A glutamate on one of the target's helices sits in a cradle of hydrogen bonds from the starting binder, a nanobody. The target is a cyclic-phosphate processing receiver domain-containing protein from Campylobacterales, or possibly one domain of it. Every structure and outcome here is computed rather than measured.

Target sequence: MRCMEWKLYLDDIRTPKDPTFVISRTVKDAQNLILTCGVPMFISFDHDLGMDNTLKVHPSGYDFAKWLVEMDMDGIISIPKNFTFIVHSANPVGAENIRIYLHTYMEFKYNEVKAQ

Starting nanobody: DVQLVESGGGLVQAGGSLRLSCAASGFTVSDYFMYWGRQAPGKGREWVSGIGSLRSSTAYASSVKGRFTISRDNAKNTLYLQMNNLKPEDTALYYCVKIGLGPYSDGIPRATYGYWGQGTQVTVSS

In silico complex, binder last:
Amino acid sequence: MRCMEWKLYLDDIRTPKDPTFVISRTVKDAQNLILTCGVPMFISFDHDLGMDNTLKVHPSGYDFAKWLVEMDMDGIISIPKNFTFIVHSANPVGAENIRIYLHTYMEFKYNEVKAQ
Amino acid sequence: DVQLVESGGGLVQAGGSLRLSCAASGFTVSDYFMYWGRQAPGKGREWVSGIGSLRSSTAYASSVKGRFTISRDNAKNTLYLQMNNLKPEDTALYYCVKIGLGPYSDGIPRATYGYWGQGTQVTVSS
Repeated sequence: MRCMEWKLYLDDIRTPKDPTFVISRTVKDAQNLILTCGVPMFISFDHDLGMDNTLKVHPSGYDFAKWLVEMDMDGIISIPKNFTFIVHSANPVGAENIRIYLHTYMEFKYNEVKAQ
Repeated sequence: DVQLVESGGGLVQAGGSLRLSCAASGFTVSDYFMYWGRQAPGKGREWVSGIGSLRSSTAYASSVKGRFTISRDNAKNTLYLQMNNLKPEDTALYYCVKIGLGPYSDGIPRATYGYWGQGTQVTVSS
């Protein structure tokens, strides 16, 4: 797979209408893609990503957002300045947690630089 | 109830040091992204330093990097900010913030971006 600029759709079941999205069905798959090809310029997040074979809840889109931020803080990945996202989840608490978390971090990271 | 209580502020001469504490109750500090913010008189709020819940990753505003150190003590459920080589421009009300809804989230959407403490005043004299 060529590692070009790309868009990620994270959802355990749904498929986006836009065929240019790369689809990940679990947080682990999304993480592996990012570690291989870099951070996509756009992510569409679901929060609830279903259960495994033992009825254990999979890591959520919020767990993925936390991972993105801390990997960027550690310098292991680099979230680009033009990174944007939406949350397509129907879970209102989960969606708001993702939005708050990412907006707060991106404002810190890039608004501080702009404020110079 | 979630509570954040900051302490350790005071008056200090430029070049001095202070250690701020943020005692948390109603939640476990290590489960959440925690950060220190500050607000100088007549200015907006400024992000100072944060610490993540997964890897204990830390980040600092460029104005404080190398001088300030964020940490937490999970046994005391307390967040710290060690401030060295203080400058007059560090004068502000310092507050800690918990990012995210819970453990008191009931699933009802709210216009809340986190929980803030009351703050502790740091004043740095020339």

Numbering is sequential along each chain, with no antibody scheme. The glutamate is the target's E70, and it accepts hydrogen bonds from the backbone of CDR2 residues 53 to 57. Nearby, the binder's F33, W47 and A59 cover a hydrophobic patch formed by the target's M73, Y101 and F108, while CDR3 reaches toward the target's V93 and N97.

## Variant 1: S53I, S56R, I99H

Adding S53I, S56R and I99H to the binder should make binding much weaker. Both CDR2 serines originally bond to the target's E70 through their backbones, and I99 in CDR3 rests against the target's Y101. The variant cannot be placed reliably. Bulkier side chains may distort the cradle, or histidine may be too polar for its spot, but the effects cannot be separated.

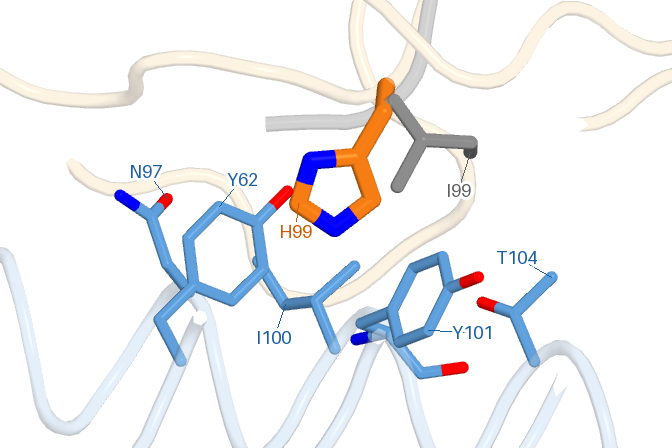
I99H near the target's N97, I100 and Y101, with the old side chain gray, the new one orange and target residues blue. Here and below, any dashes link polar atoms that lie close in one sampled model; only those that persist from model to model count as bonds in the text.

## Variant 2: R55G

The R55G variant's predicted affinity sinks far below that of the starting design. In CDR2, R55 lies against the target's E70 and M71 and forms a salt bridge with D74. Without it, no dependable pose emerges. Glycine probably costs both the charge pairing and the packing, and may loosen the loop.

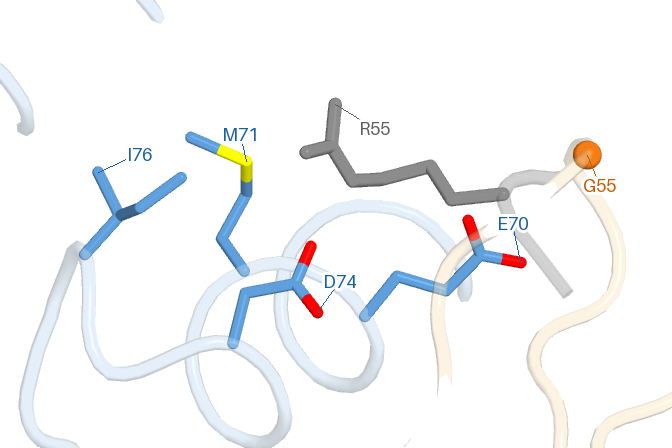
R55G beside the target's E70, M71 and D74.

## Variant 3: R55G, I99S, Y113D

Against the target, the form with R55G, I99S and Y113D is predicted to perform far worse than the starting design. In CDR3, polar side chains replace I99, which meets the target's Y101, and Y113, which grazes I100. The pose is again uncertain. Since R55G does this on its own, we learn little about the other changes.

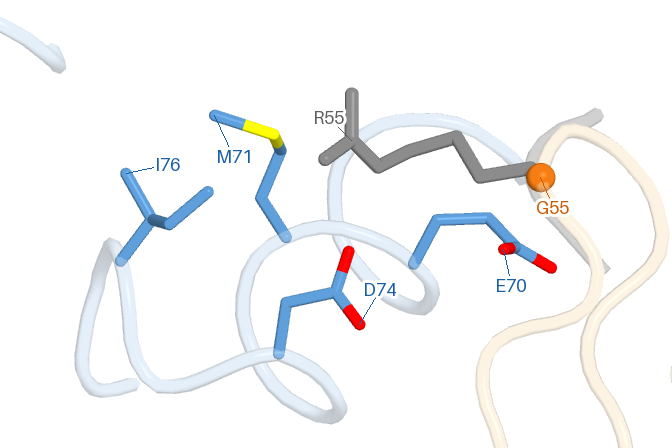
R55G with the target's E70, M71, D74 and I76.

## Variant 4: Y35F, S57D, Y113S

The variant with Y35F, S57D and Y113S is expected to lose much of its affinity, and it has no trustworthy pose. Y35 in CDR1 and Y113 originally just brush the target's T104 and I100, whereas S57 hydrogen-bonds to its E70 and D74. An aspartate between these acids would probably be repelled, making S57D the likeliest cause, though it is not isolated.

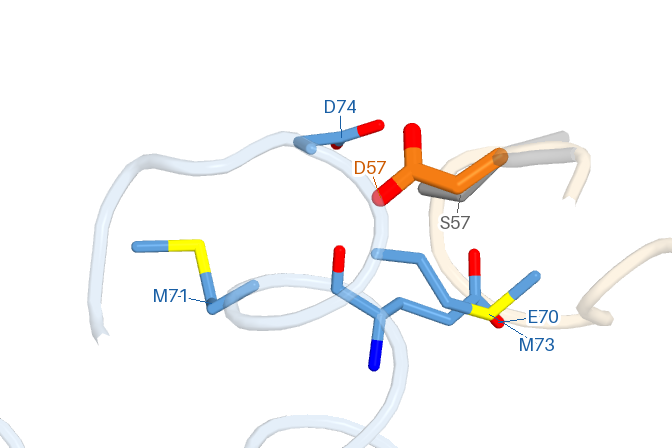
S57D near the target's E70, M73 and D74, with the variant laid onto the earlier design's pose.

## Variant 5: I99V

Adding I99V should make binding tighter. Valine rests against the target's Y101 just as isoleucine does, so the contacts do not explain the gain. Perhaps the shorter branched side chain fits more comfortably. This becomes the best design so far.

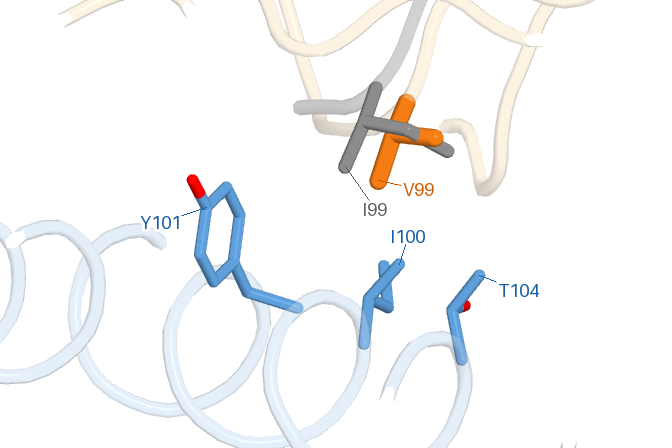
I99V beside the target's I100, Y101 and T104.

## Variant 6: G114L

The G114L variant's predicted affinity falls below the best design so far. This CDR3 glycine has no lasting contact, and leucine only skims the target's T104. The added bulk seems to bury too little surface to pay its way, and the change is not kept.

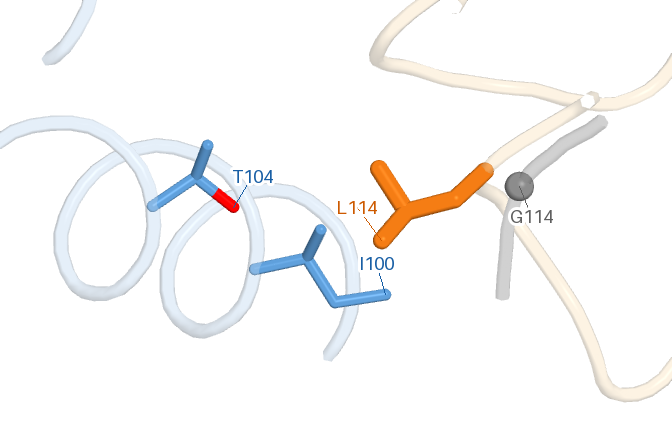
G114L near the target's I100 and T104.

## Variant 7: Y104N, Y113F, G114L

The form with Y104N, Y113F and G114L is predicted to perform better than the best design so far. Where Y113 only grazes the target's I100, F113 lies across V93, E96, N97 and I100. L114 now also meets I100, while the binder's L101 gives up its packing against E96, N97 and I100. The binder's position 104 makes no regular contact before or after.

Losing the hydroxyl may let the ring settle against the helix, although no change is isolated here. All three are carried forward, including the leucine that is unfavorable alone.

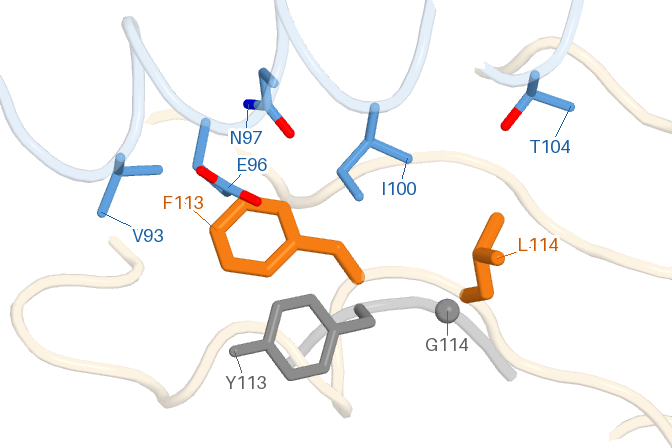
Y113F and G114L with the target's V93, E96, N97, I100 and T104.

## Variant 8: R110N

The R110N variant is expected to keep about the affinity of the best design so far. Neither side chain at this CDR3 position holds a contact with the target, which probably explains why removing the charge matters little. The change is not adopted.

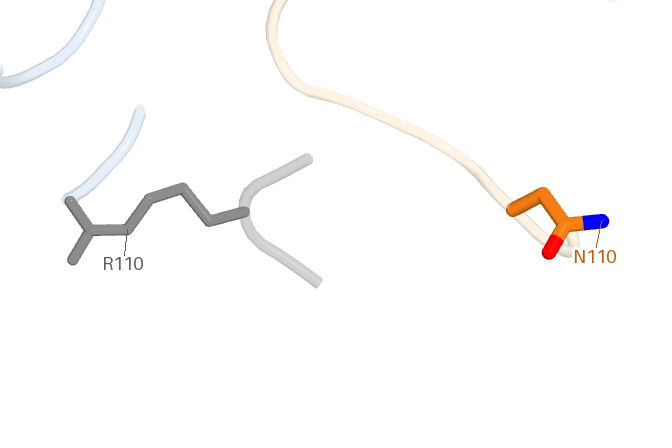
R110N, with the old binder laid onto the new pose and no target residue close enough to draw.

## Variant 9: L101V, R110P, L114A

Adding L101V, R110P and L114A should make binding tighter. V101 keeps the backbone hydrogen bond to the target's N97, P110 stays out of contact, and A114 only brushes the I100 that leucine leans on. The new packing appears elsewhere: the binder's V99 reaches the target's I100, and its P109 meets P92 and V93.

Smaller side chains may let CDR3 sit closer, and proline may stiffen it. All three changes join the best design so far.

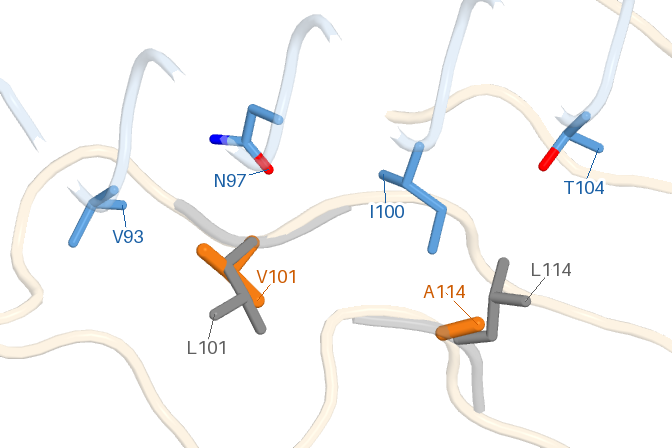
L101V and L114A near the target's V93, N97, I100 and T104.

## Variant 10: V101L, G107T, I108P

With V101L, G107T and I108P, predicted affinity drops far below the best design so far. L101 keeps its bond to the target's N97 and adds contact with V93. T107 skims V93 but not the P92 that glycine also grazes, and P108 loses isoleucine's light touch on V93. The binder's V99 also leaves the target's I100, and F113 leaves N97, suggesting that the loop has shifted.

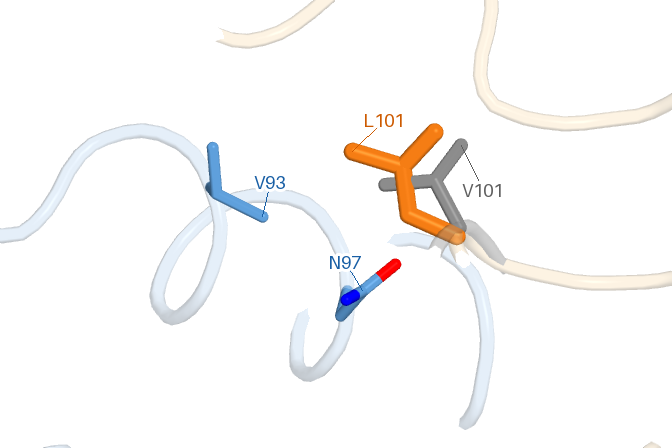
V101L beside the target's V93 and N97.

## Variant 11: V101L

The form with V101L alone is predicted to perform far worse than the best design so far. Leucine keeps the backbone bond and presses against the target's V93 and N97, but its neighbors pay: the binder's P109 and F113 both lose V93, and V99 loses I100. The longer side chain seems to prop CDR3 away from the helix. This reversal suggests that L101V contributes to the gain in variant 9.

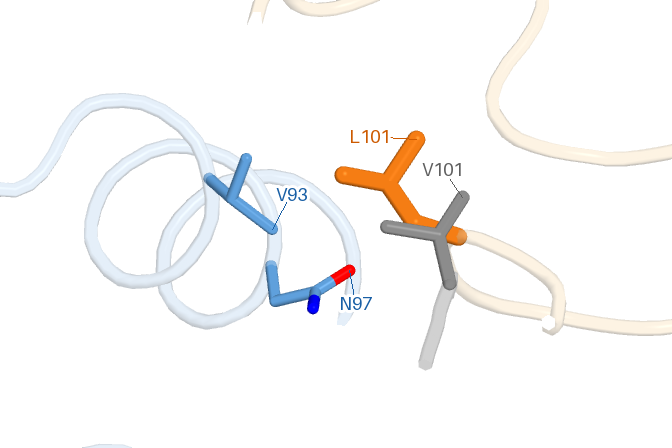
V101L with the target's V93 and N97.

## Variant 12: S57H

The S57H variant is expected to lose a great deal of affinity. Serine hydrogen-bonds to the target's D74 and to both the side chain and backbone of E70, while tucking against M73. With histidine, no convincing pose is found. The ring is probably too large to reproduce the hydroxyl's close geometry.

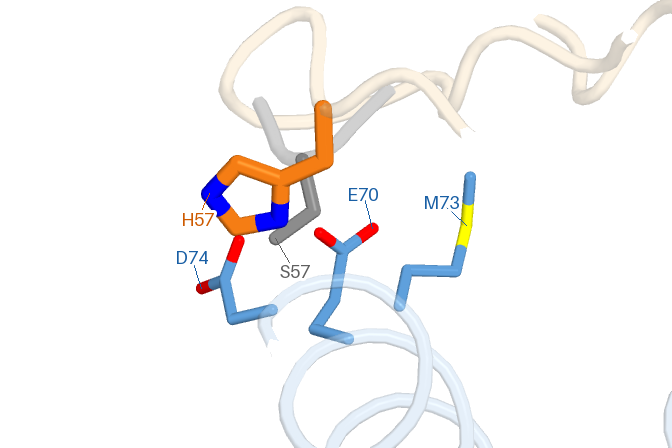
S57H beside the target's E70, M73 and D74.

## Variant 13: V101L, D106G, A111G

Adding V101L, D106G and A111G should make binding much weaker. L101 retains its bond to the target's N97 and now meets E96, but the binder's P109 loses P92 and V93, and F113 loses V93. Positions 106 and 111 stay clear of the target. The glycines may loosen CDR3, though leucine alone is enough for a large predicted loss.

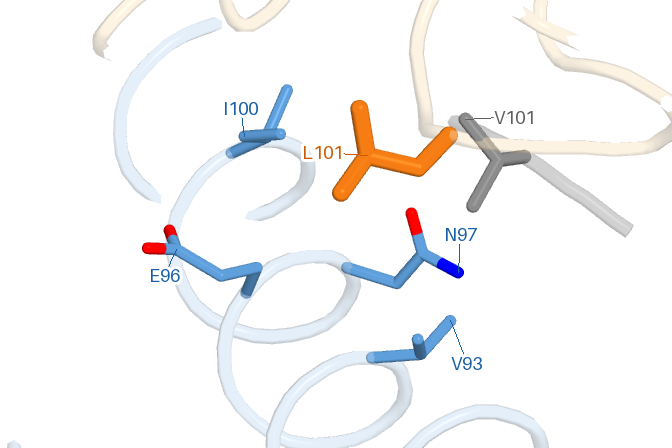
V101L near the target's V93, E96, N97 and I100.

## Variant 14: F113W

The F113W variant's predicted affinity sinks far below the best design so far. Tryptophan keeps phenylalanine's contacts with the target's V93 and E96 but loses N97 and I100. The larger ring apparently cannot lie along the same stretch of helix.

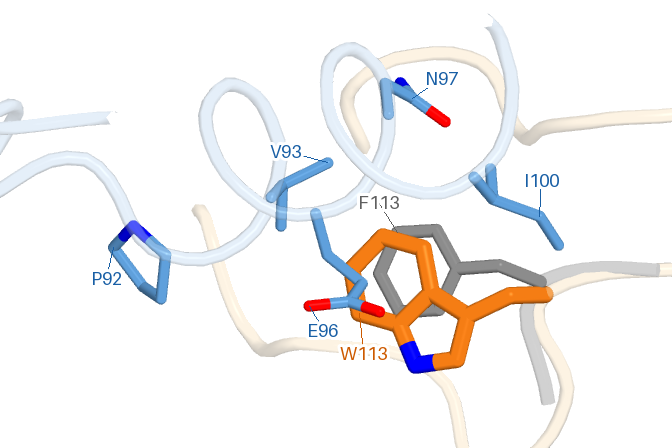
F113W with the target's P92, V93, E96, N97 and I100.

## Variant 15: V101L, I108P, A114L

The form with V101L, I108P and A114L is predicted to perform worse than the best design so far. L101 keeps its bond to the target's N97 and adds V93, P108 loses its slight contact with V93, and L114 sits more firmly on I100 than alanine does. The binder's V99 and P109 lose I100 and V93, respectively. The setback is milder than with V101L alone, perhaps because L114 compensates, but I108P could also contribute.

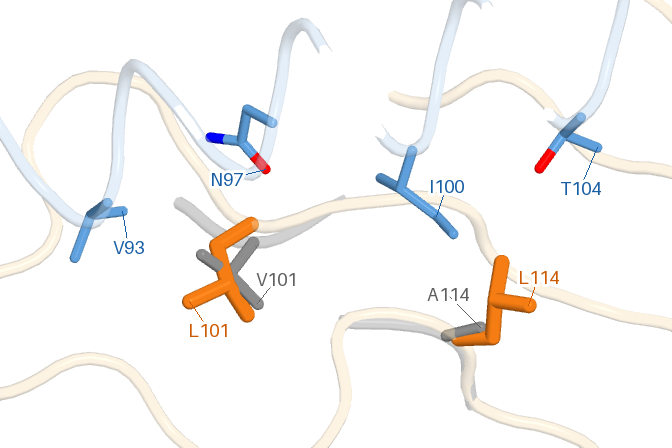
V101L and A114L near the target's V93, N97, I100 and T104.

## Variant 16: F113P

The F113P variant is expected to lose much of its affinity. Proline keeps the target's I100 but gives up V93, E96 and N97, and the binder's V99 comes off Y101. The binder's L54 and P109 gain contact with the target's K66 and E96, respectively, which apparently cannot replace the broad aromatic face.

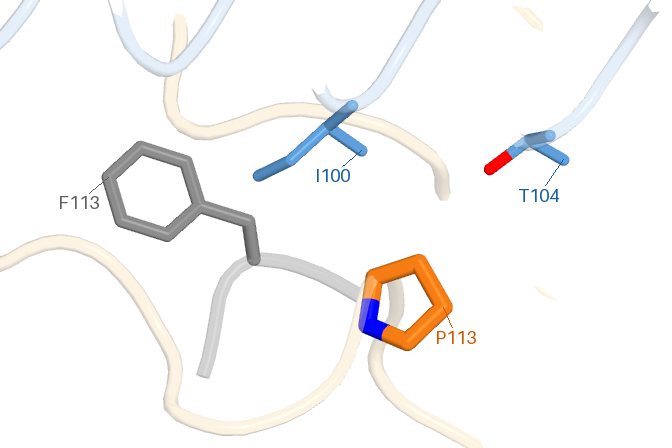
F113P near the target's I100 and T104, with the old binder laid onto the new pose.

## What the predictions favor

The best design overall is variant 9, which differs from the start by I99V, L101V, Y104N, R110P, Y113F and G114A, all in CDR3. Its interface is modelled with confidence, and its predicted binding is far better than the starting design's.

Final nanobody: DVQLVESGGGLVQAGGSLRLSCAASGFTVSDYFMYWGRQAPGKGREWVSGIGSLRSSTAYASSVKGRFTISRDNAKNTLYLQMNNLKPEDTALYYCVKVGVGPNSDGIPPATFAYWGQGTQVTVSS

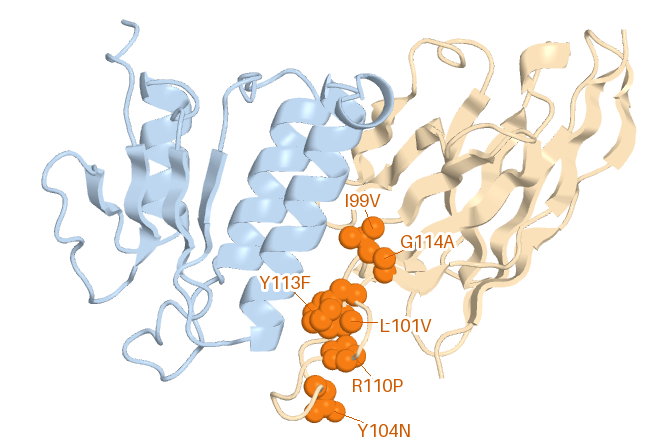
The final complex, with the target pale blue, the binder pale orange and side chains that differ from the start as orange spheres.

At the target's acidic E70 and D74, the predictions favor keeping the CDR2 cradle intact, with arginine at binder position 55 for the salt bridge and a small serine at 57 for hydrogen bonding. The binder's F33, W47 and A59 continue to cover the hydrophobic patch, though alternatives there are untested.

Along the target helix from P92 to Y101, the predictions favor compact hydrophobic packing: valines at binder positions 99 and 101, proline at 109 and phenylalanine at 113. The best side chain at 114 seems to depend on its neighbors, and 110 appears tolerant. They disfavor glycine at 55, histidine and probably aspartate at 57, and tryptophan or proline at 113. Once CDR3 is closely fitted, they also disfavor leucine at 101, which gains contacts for itself at its neighbors' expense.